The target is a glutaredoxin family protein from Pseudomonadota, and the sequence used may be one domain of it: MLVLYGRSPCHLCDLMAEELRALGVPFDKVDVDADPALAARYGTRVPVLAERDGIEICHGRMDRARLRARLGLE
The binder is a nanobody, and the starting design reads: QVQLQESGGGLEQAGDSLRLSCAASGLKIRYFYMGWFRQAPGKEREFVAYIEANDGTTYYTNSVKGRFTISRDNAKNTVYLQMNSLKPEDTAVYYCARAKVLTGLRRTESYAYWGQGTQVTVSS
Nothing here has been tested in the laboratory: the structures, and every effect on binding, are a model's predictions.

The first design puts glutamine in place of Ala99, in the binder's third binding loop, CDR3 (residues are numbered in order along each chain). It ranks lower than the starting design, the first incumbent, which therefore stays. The mutation swaps a small, nonpolar side chain for a longer, polar one. The model gives no dependable placement of the binder on the target before or after, so no contact can explain the result.

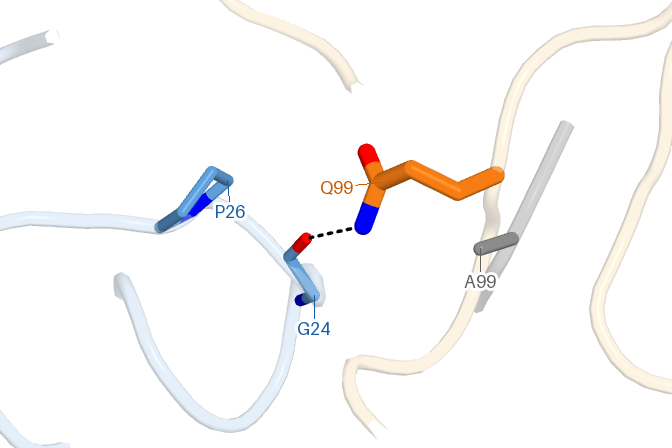
Close-up of glutamine (orange) in place of the binder's Ala99 (gray), with target residues Gly24 and Pro26 in blue. Here and below, any dashes link polar atoms that lie close in one sampled model; the description keeps to bonds found in a majority of the models.

The second design returns to Ala99 and puts glutamate there. This mutation too is expected to hurt binding, and the incumbent stays. Glutamate is about as long as glutamine but carries a negative charge. Since both replacements rank lower, the shared increase in size and polarity may be what position 99 tolerates poorly, though there is still no reliable pose to check this against.

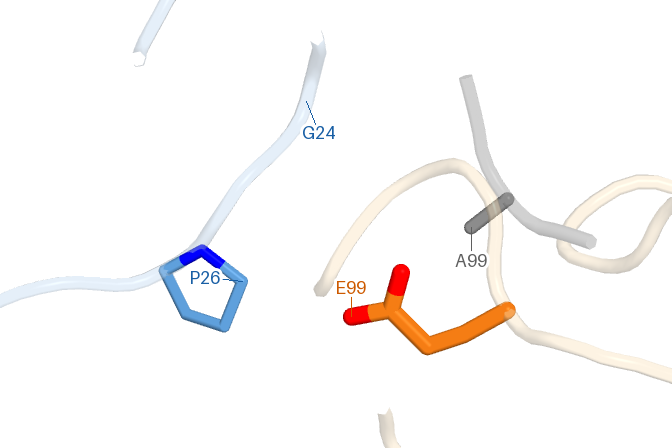
Close-up of glutamate in place of the binder's Ala99, with target residues Gly24 and Pro26.

Next comes leucine in place of Asn54, in the second binding loop, CDR2. The design ranks lower, so Asn54 is kept. Leucine is similar in size to asparagine but cannot hydrogen-bond through its side chain. That loss may matter, but the model shows no trustworthy contacts for either residue.

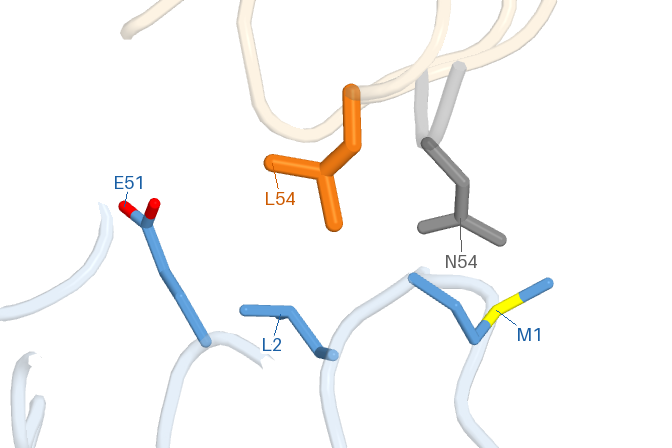
Close-up of leucine in place of the binder's Asn54, with the old binder laid onto the new pose and target residues Met1, Leu2 and Glu51.

The fourth design moves to the first binding loop, CDR1, with methionine in place of Tyr31. It is expected to hurt, and the incumbent is unchanged. Methionine is still bulky and largely nonpolar, but it lacks tyrosine's aromatic ring and hydroxyl group. Either loss could be responsible; with the binder's placement uncertain, the contacts cannot say which.

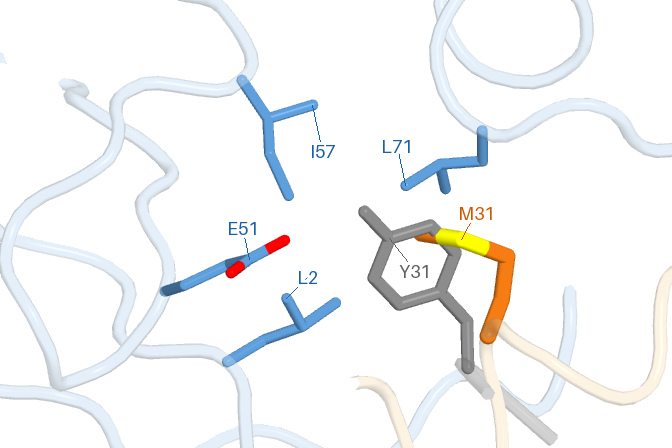
Close-up of methionine in place of the binder's Tyr31, with target residues Leu2, Glu51, Ile57 and Leu71.

Two CDR1 mutations come together in the fifth design: glutamine in place of Leu27 and tyrosine in place of Lys28. The pair ranks lower and is dropped. One mutation makes a greasy side chain polar, and the other removes a positive charge. Neither can be blamed separately, and no settled contacts help to divide the effect.

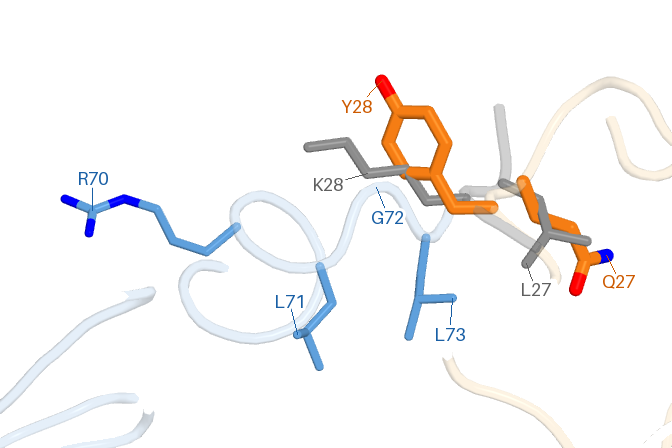
Close-up of glutamine in place of the binder's Leu27 and tyrosine in place of its Lys28, with target residues Arg70, Leu71, Gly72 and Leu73.

In the sixth design, glutamate in place of Lys100 reverses a charge in CDR3. It ranks lower than the incumbent, which stays. A negative charge may be unwelcome here, but the model offers no firm contacts at this position with either side chain.

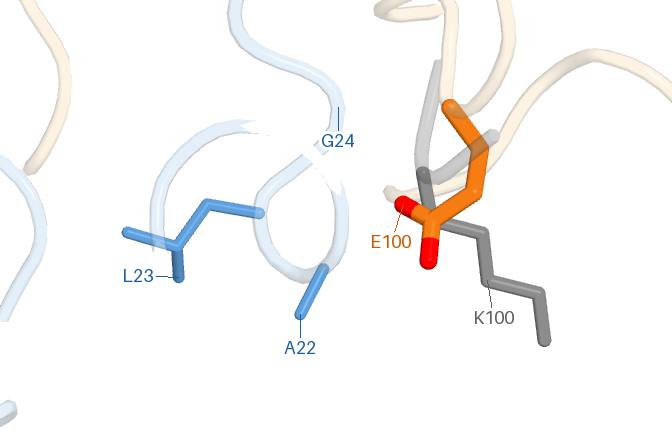
Close-up of glutamate in place of the binder's Lys100, with target residues Ala22, Leu23 and Gly24.

Tyrosine in place of Arg30, in CDR1, is the seventh design. The mutation is expected to hurt, so Arg30 remains. Tyrosine is large and can hydrogen-bond, but it has no positive charge, and that may be what is missed. Again, the pose is too uncertain to show a partner on the target.

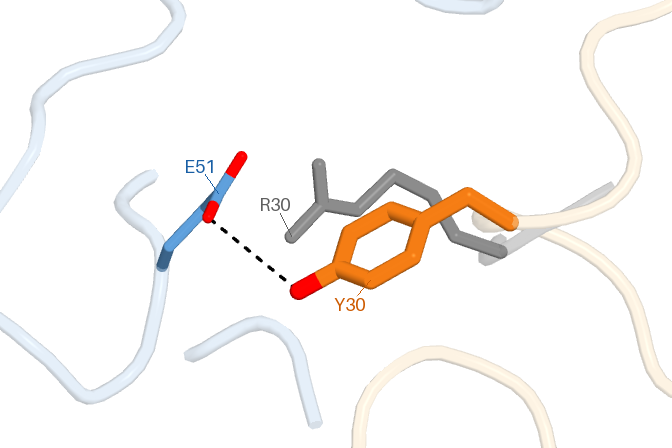
Close-up of tyrosine in place of the binder's Arg30, with target residue Glu51.

The eighth design pairs methionine in place of Gly26 with alanine in place of Lys28, both in CDR1. It ranks lower, and neither mutation is kept. The first adds a side chain where there was none; the second removes a long, charged one. Lys28 has now been replaced in two losing pairs, but never alone, so its own share stays open, and the contacts are no clearer.

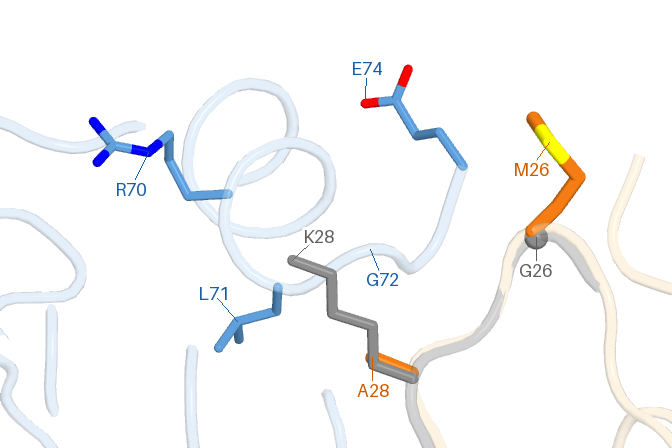
Close-up of methionine in place of the binder's Gly26 and alanine in place of its Lys28, with target residues Arg70, Leu71, Gly72 and Glu74.

Phenylalanine in place of Tyr31 and isoleucine in place of Ala53, in CDR1 and CDR2, make up the ninth design. Together they are expected to hurt, and the incumbent holds. Phenylalanine keeps tyrosine's ring and loses only its hydroxyl, so that group may matter. The larger side chain at position 53 could equally be at fault, and no dependable contacts separate the two.

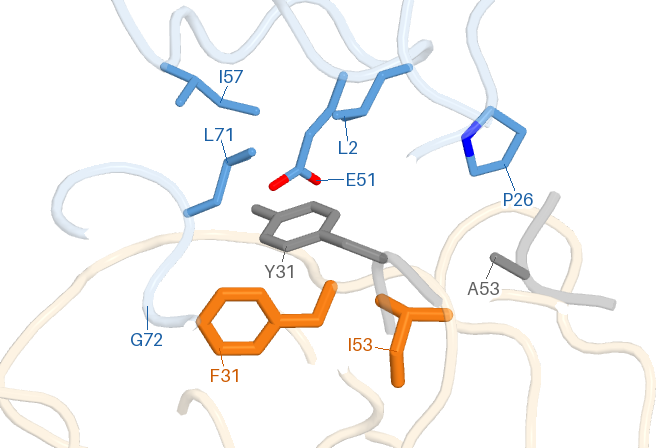
Close-up of phenylalanine in place of the binder's Tyr31 and isoleucine in place of its Ala53, with target residues Leu2, Pro26, Glu51, Ile57, Leu71 and Gly72.

The tenth design returns to Asn54 and puts phenylalanine there. It ranks about level with the incumbent, which is kept. Phenylalanine, like leucine, gives up asparagine's polarity, yet leucine ranked lower. The aromatic ring may make up for some of the loss, though the model shows no clear contacts to confirm it.

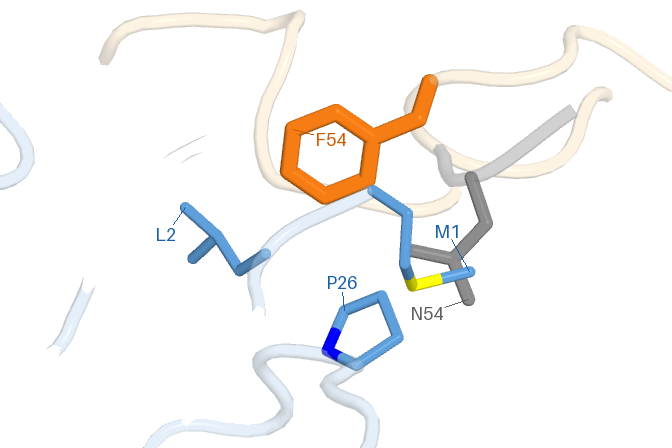
Close-up of phenylalanine in place of the binder's Asn54, with target residues Met1, Leu2 and Pro26.

Leucine in place of Tyr113, near the end of CDR3, gives the eleventh design. It ranks lower, and Tyr113 stays. The mutation removes an aromatic ring and a hydroxyl group, but without a reliable pose the reason remains unknown.

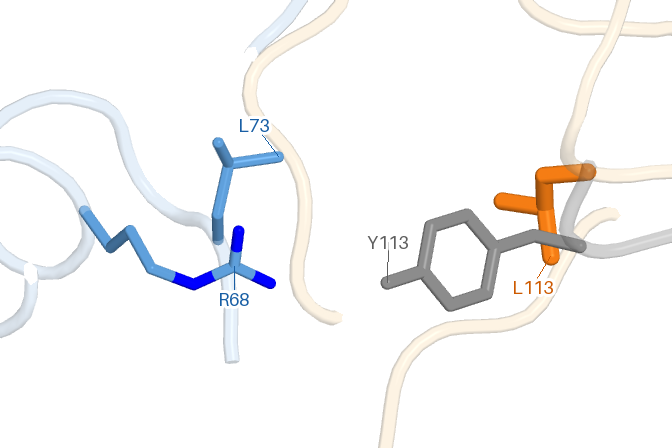
Close-up of leucine in place of the binder's Tyr113, with target residues Arg68 and Leu73.

The twelfth design has serine in place of Val101, in CDR3. It ranks higher and becomes the incumbent. Val101 had no dependable contacts; Ser101 is now modelled just grazing the target's Gly24. Serine is smaller and more polar than valine, but so slight a touch does not explain the gain.

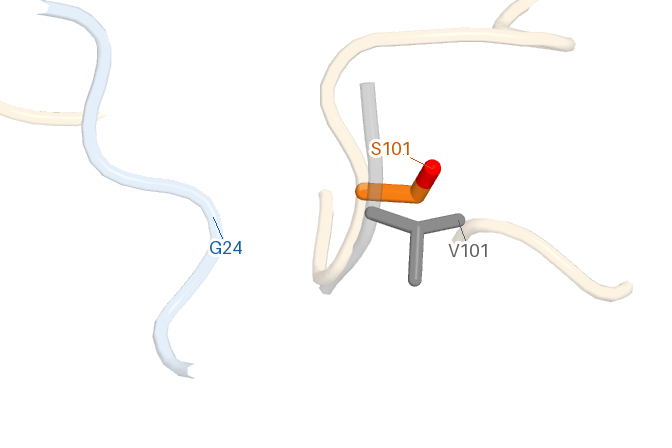
Close-up of serine in place of the binder's Val101, with target residue Gly24.

To that incumbent, the thirteenth design adds isoleucine in place of Phe32, in CDR1. The mutation is expected to help by a large margin, and it is carried forward. Phe32 rests against the target's Val25 and Leu73, whereas Ile32 keeps only Leu73. Nearby, the binder's Leu27 gains a contact with Leu73 but loses its backbone hydrogen bond with Gly72, while the backbone of Lys28 gains one with that same glycine. The less bulky isoleucine may let more of the loop settle against this greasy patch.

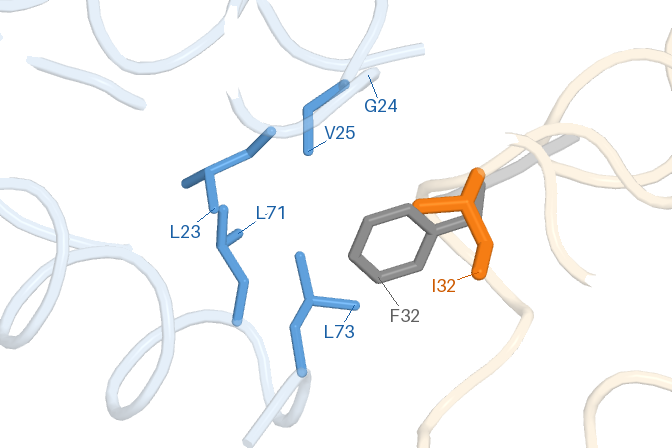
Close-up of isoleucine in place of the binder's Phe32, with target residues Leu23, Gly24, Val25, Leu71 and Leu73.

The fourteenth design combines lysine in place of Arg98 with valine in place of Leu102, both in CDR3. It ranks far lower, and both are discarded. Lys98 keeps the side-chain hydrogen bond that Arg98 makes to the backbone of the target's Leu23. Leu102 packs against Gly24, Val25 and Pro26, and the shorter Val102 loses Val25. That lost contact may contribute, but the pair does not isolate it.

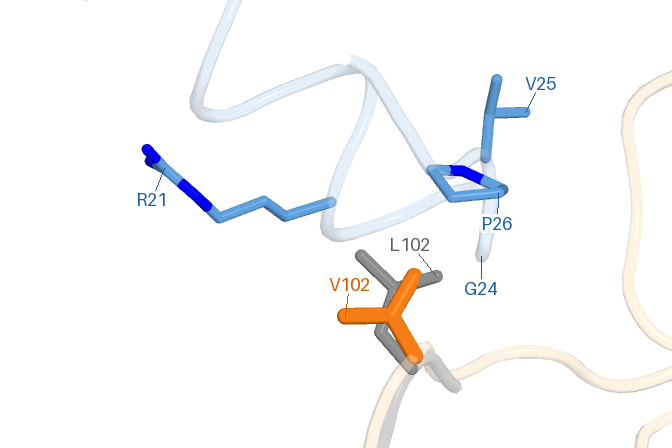
Close-up of valine in place of the binder's Leu102, with target residues Arg21, Gly24, Val25 and Pro26.

Glutamine in place of Leu102 is tested alone in the fifteenth design. It is expected to hurt badly, and Leu102 stays. Of leucine's three neighbors, Gln102 keeps only Pro26. A polar side chain is probably a poor match for this mostly nonpolar surface.

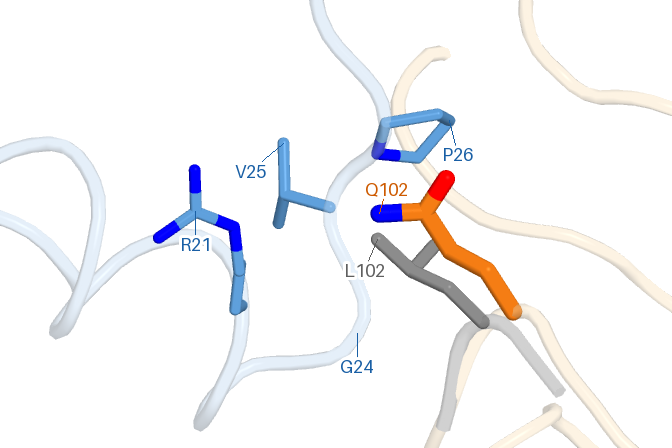
Close-up of glutamine in place of the binder's Leu102, with target residues Arg21, Gly24, Val25 and Pro26.

The sixteenth design brings two CDR1 mutations, lysine in place of Gly26 and leucine in place of Tyr31. It ranks far lower, and the incumbent stays. Gly26 only brushes Gly72 and Glu74, but Tyr31 packs on Leu2, Glu51 and Leu71 and hydrogen-bonds to Glu51. With the pair in place, neither position has a dependable contact. Leucine cannot make that hydrogen bond, a likely part of the loss, though Lys26 may share the blame.

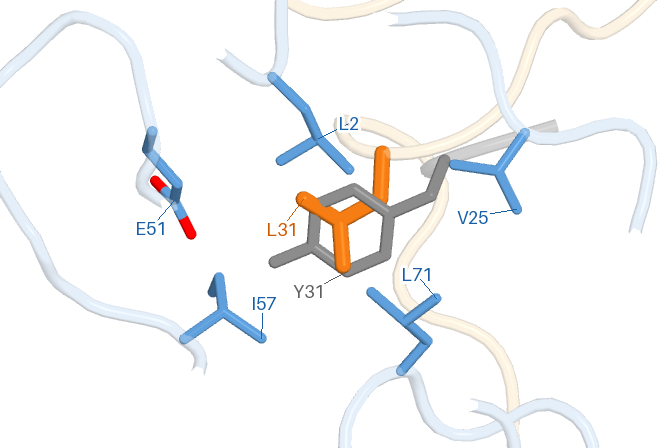
Close-up of leucine in place of the binder's Tyr31, with target residues Leu2, Val25, Glu51, Ile57 and Leu71.

Histidine in place of Tyr33, in CDR1, and methionine in place of Lys100, in CDR3, form the seventeenth design. It ranks higher, and both mutations enter the incumbent. His33 packs on Pro26 just as Tyr33 did, and Met100 keeps the same light touches to Ala22, Leu23 and Gly24. The binder's Asn54 also gains packing on Pro26, which may help, but the contacts do not show which mutation matters.

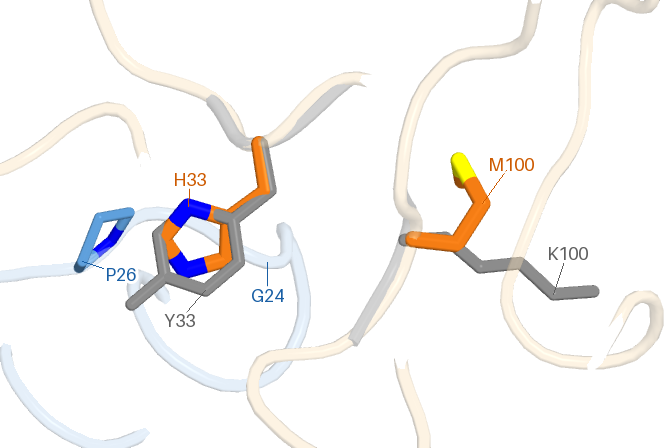
Close-up of histidine in place of the binder's Tyr33 and methionine in place of its Lys100, with target residues Gly24 and Pro26.

The eighteenth design puts tyrosine in place of Leu27 and glycine in place of Ile32, both in CDR1. It ranks far lower and is rejected. Leu27 and Ile32 both pack on the target's Leu73, and neither replacement has a reliable contact. Glycine has no side chain to offer that leucine, which may explain part of the drop; the share due to Tyr27 is unknown.

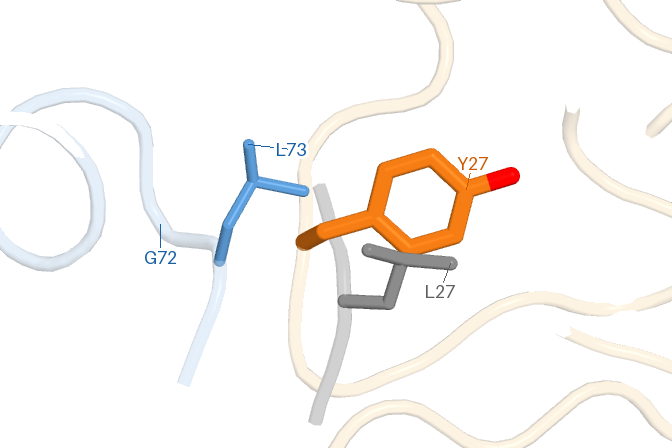
Close-up of tyrosine in place of the binder's Leu27, with target residues Gly72 and Leu73.

The best design overall is therefore the seventeenth, which carries Ser101, Ile32, His33 and Met100. It ranks far higher than the starting design, with moderate confidence in its modelled interface. Its sequence is: QVQLQESGGGLEQAGDSLRLSCAASGLKIRYIHMGWFRQAPGKEREFVAYIEANDGTTYYTNSVKGRFTISRDNAKNTVYLQMNSLKPEDTAVYYCARAMSLTGLRRTESYAYWGQGTQVTVSS

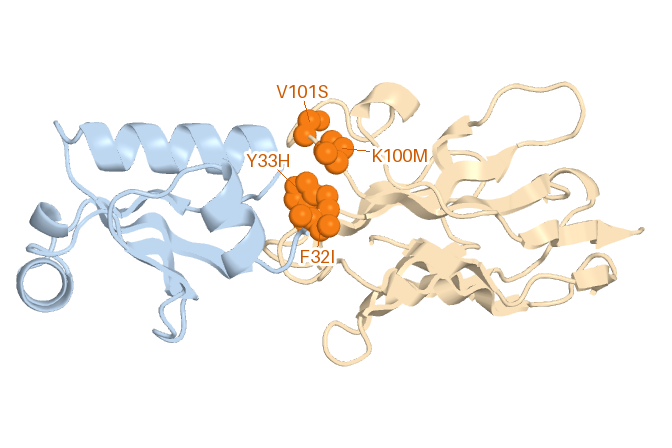
The whole final complex, with the target in pale blue, the binder in pale orange and the side chains that differ from the start as orange spheres.

The predictions favor a binder that meets this target with greasy side chains and a few well-placed polar ones. Leu102 packs on Arg21, Gly24, Val25 and Pro26, and wants to stay a full-sized aliphatic: glutamine alone ranks far lower, and valine does so in a pair. In CDR1, Leu27 and Ile32 cover Leu73. Isoleucine is strongly favored over phenylalanine at position 32, while the losses with other residues at 27 all come from pairs.

Near the target's Glu51, the predictions favor Arg30, modelled in a salt bridge, and Tyr31, which offers both a ring and a hydroxyl. Every replacement tried at either position ranks lower, though only methionine tests Tyr31 alone. Arg98 bonds to the backbone of Leu23, and its loss was tried only alongside a change at 102. Around Pro26, His33, Ala53 and Asn54 add packing; Asn54 tolerates phenylalanine better than leucine.

What to avoid is a polar side chain at 102, a longer polar one at 99 and a negative charge at 100. The benefit of Ser101 and the cost of losing Tyr113 are predicted but remain unexplained.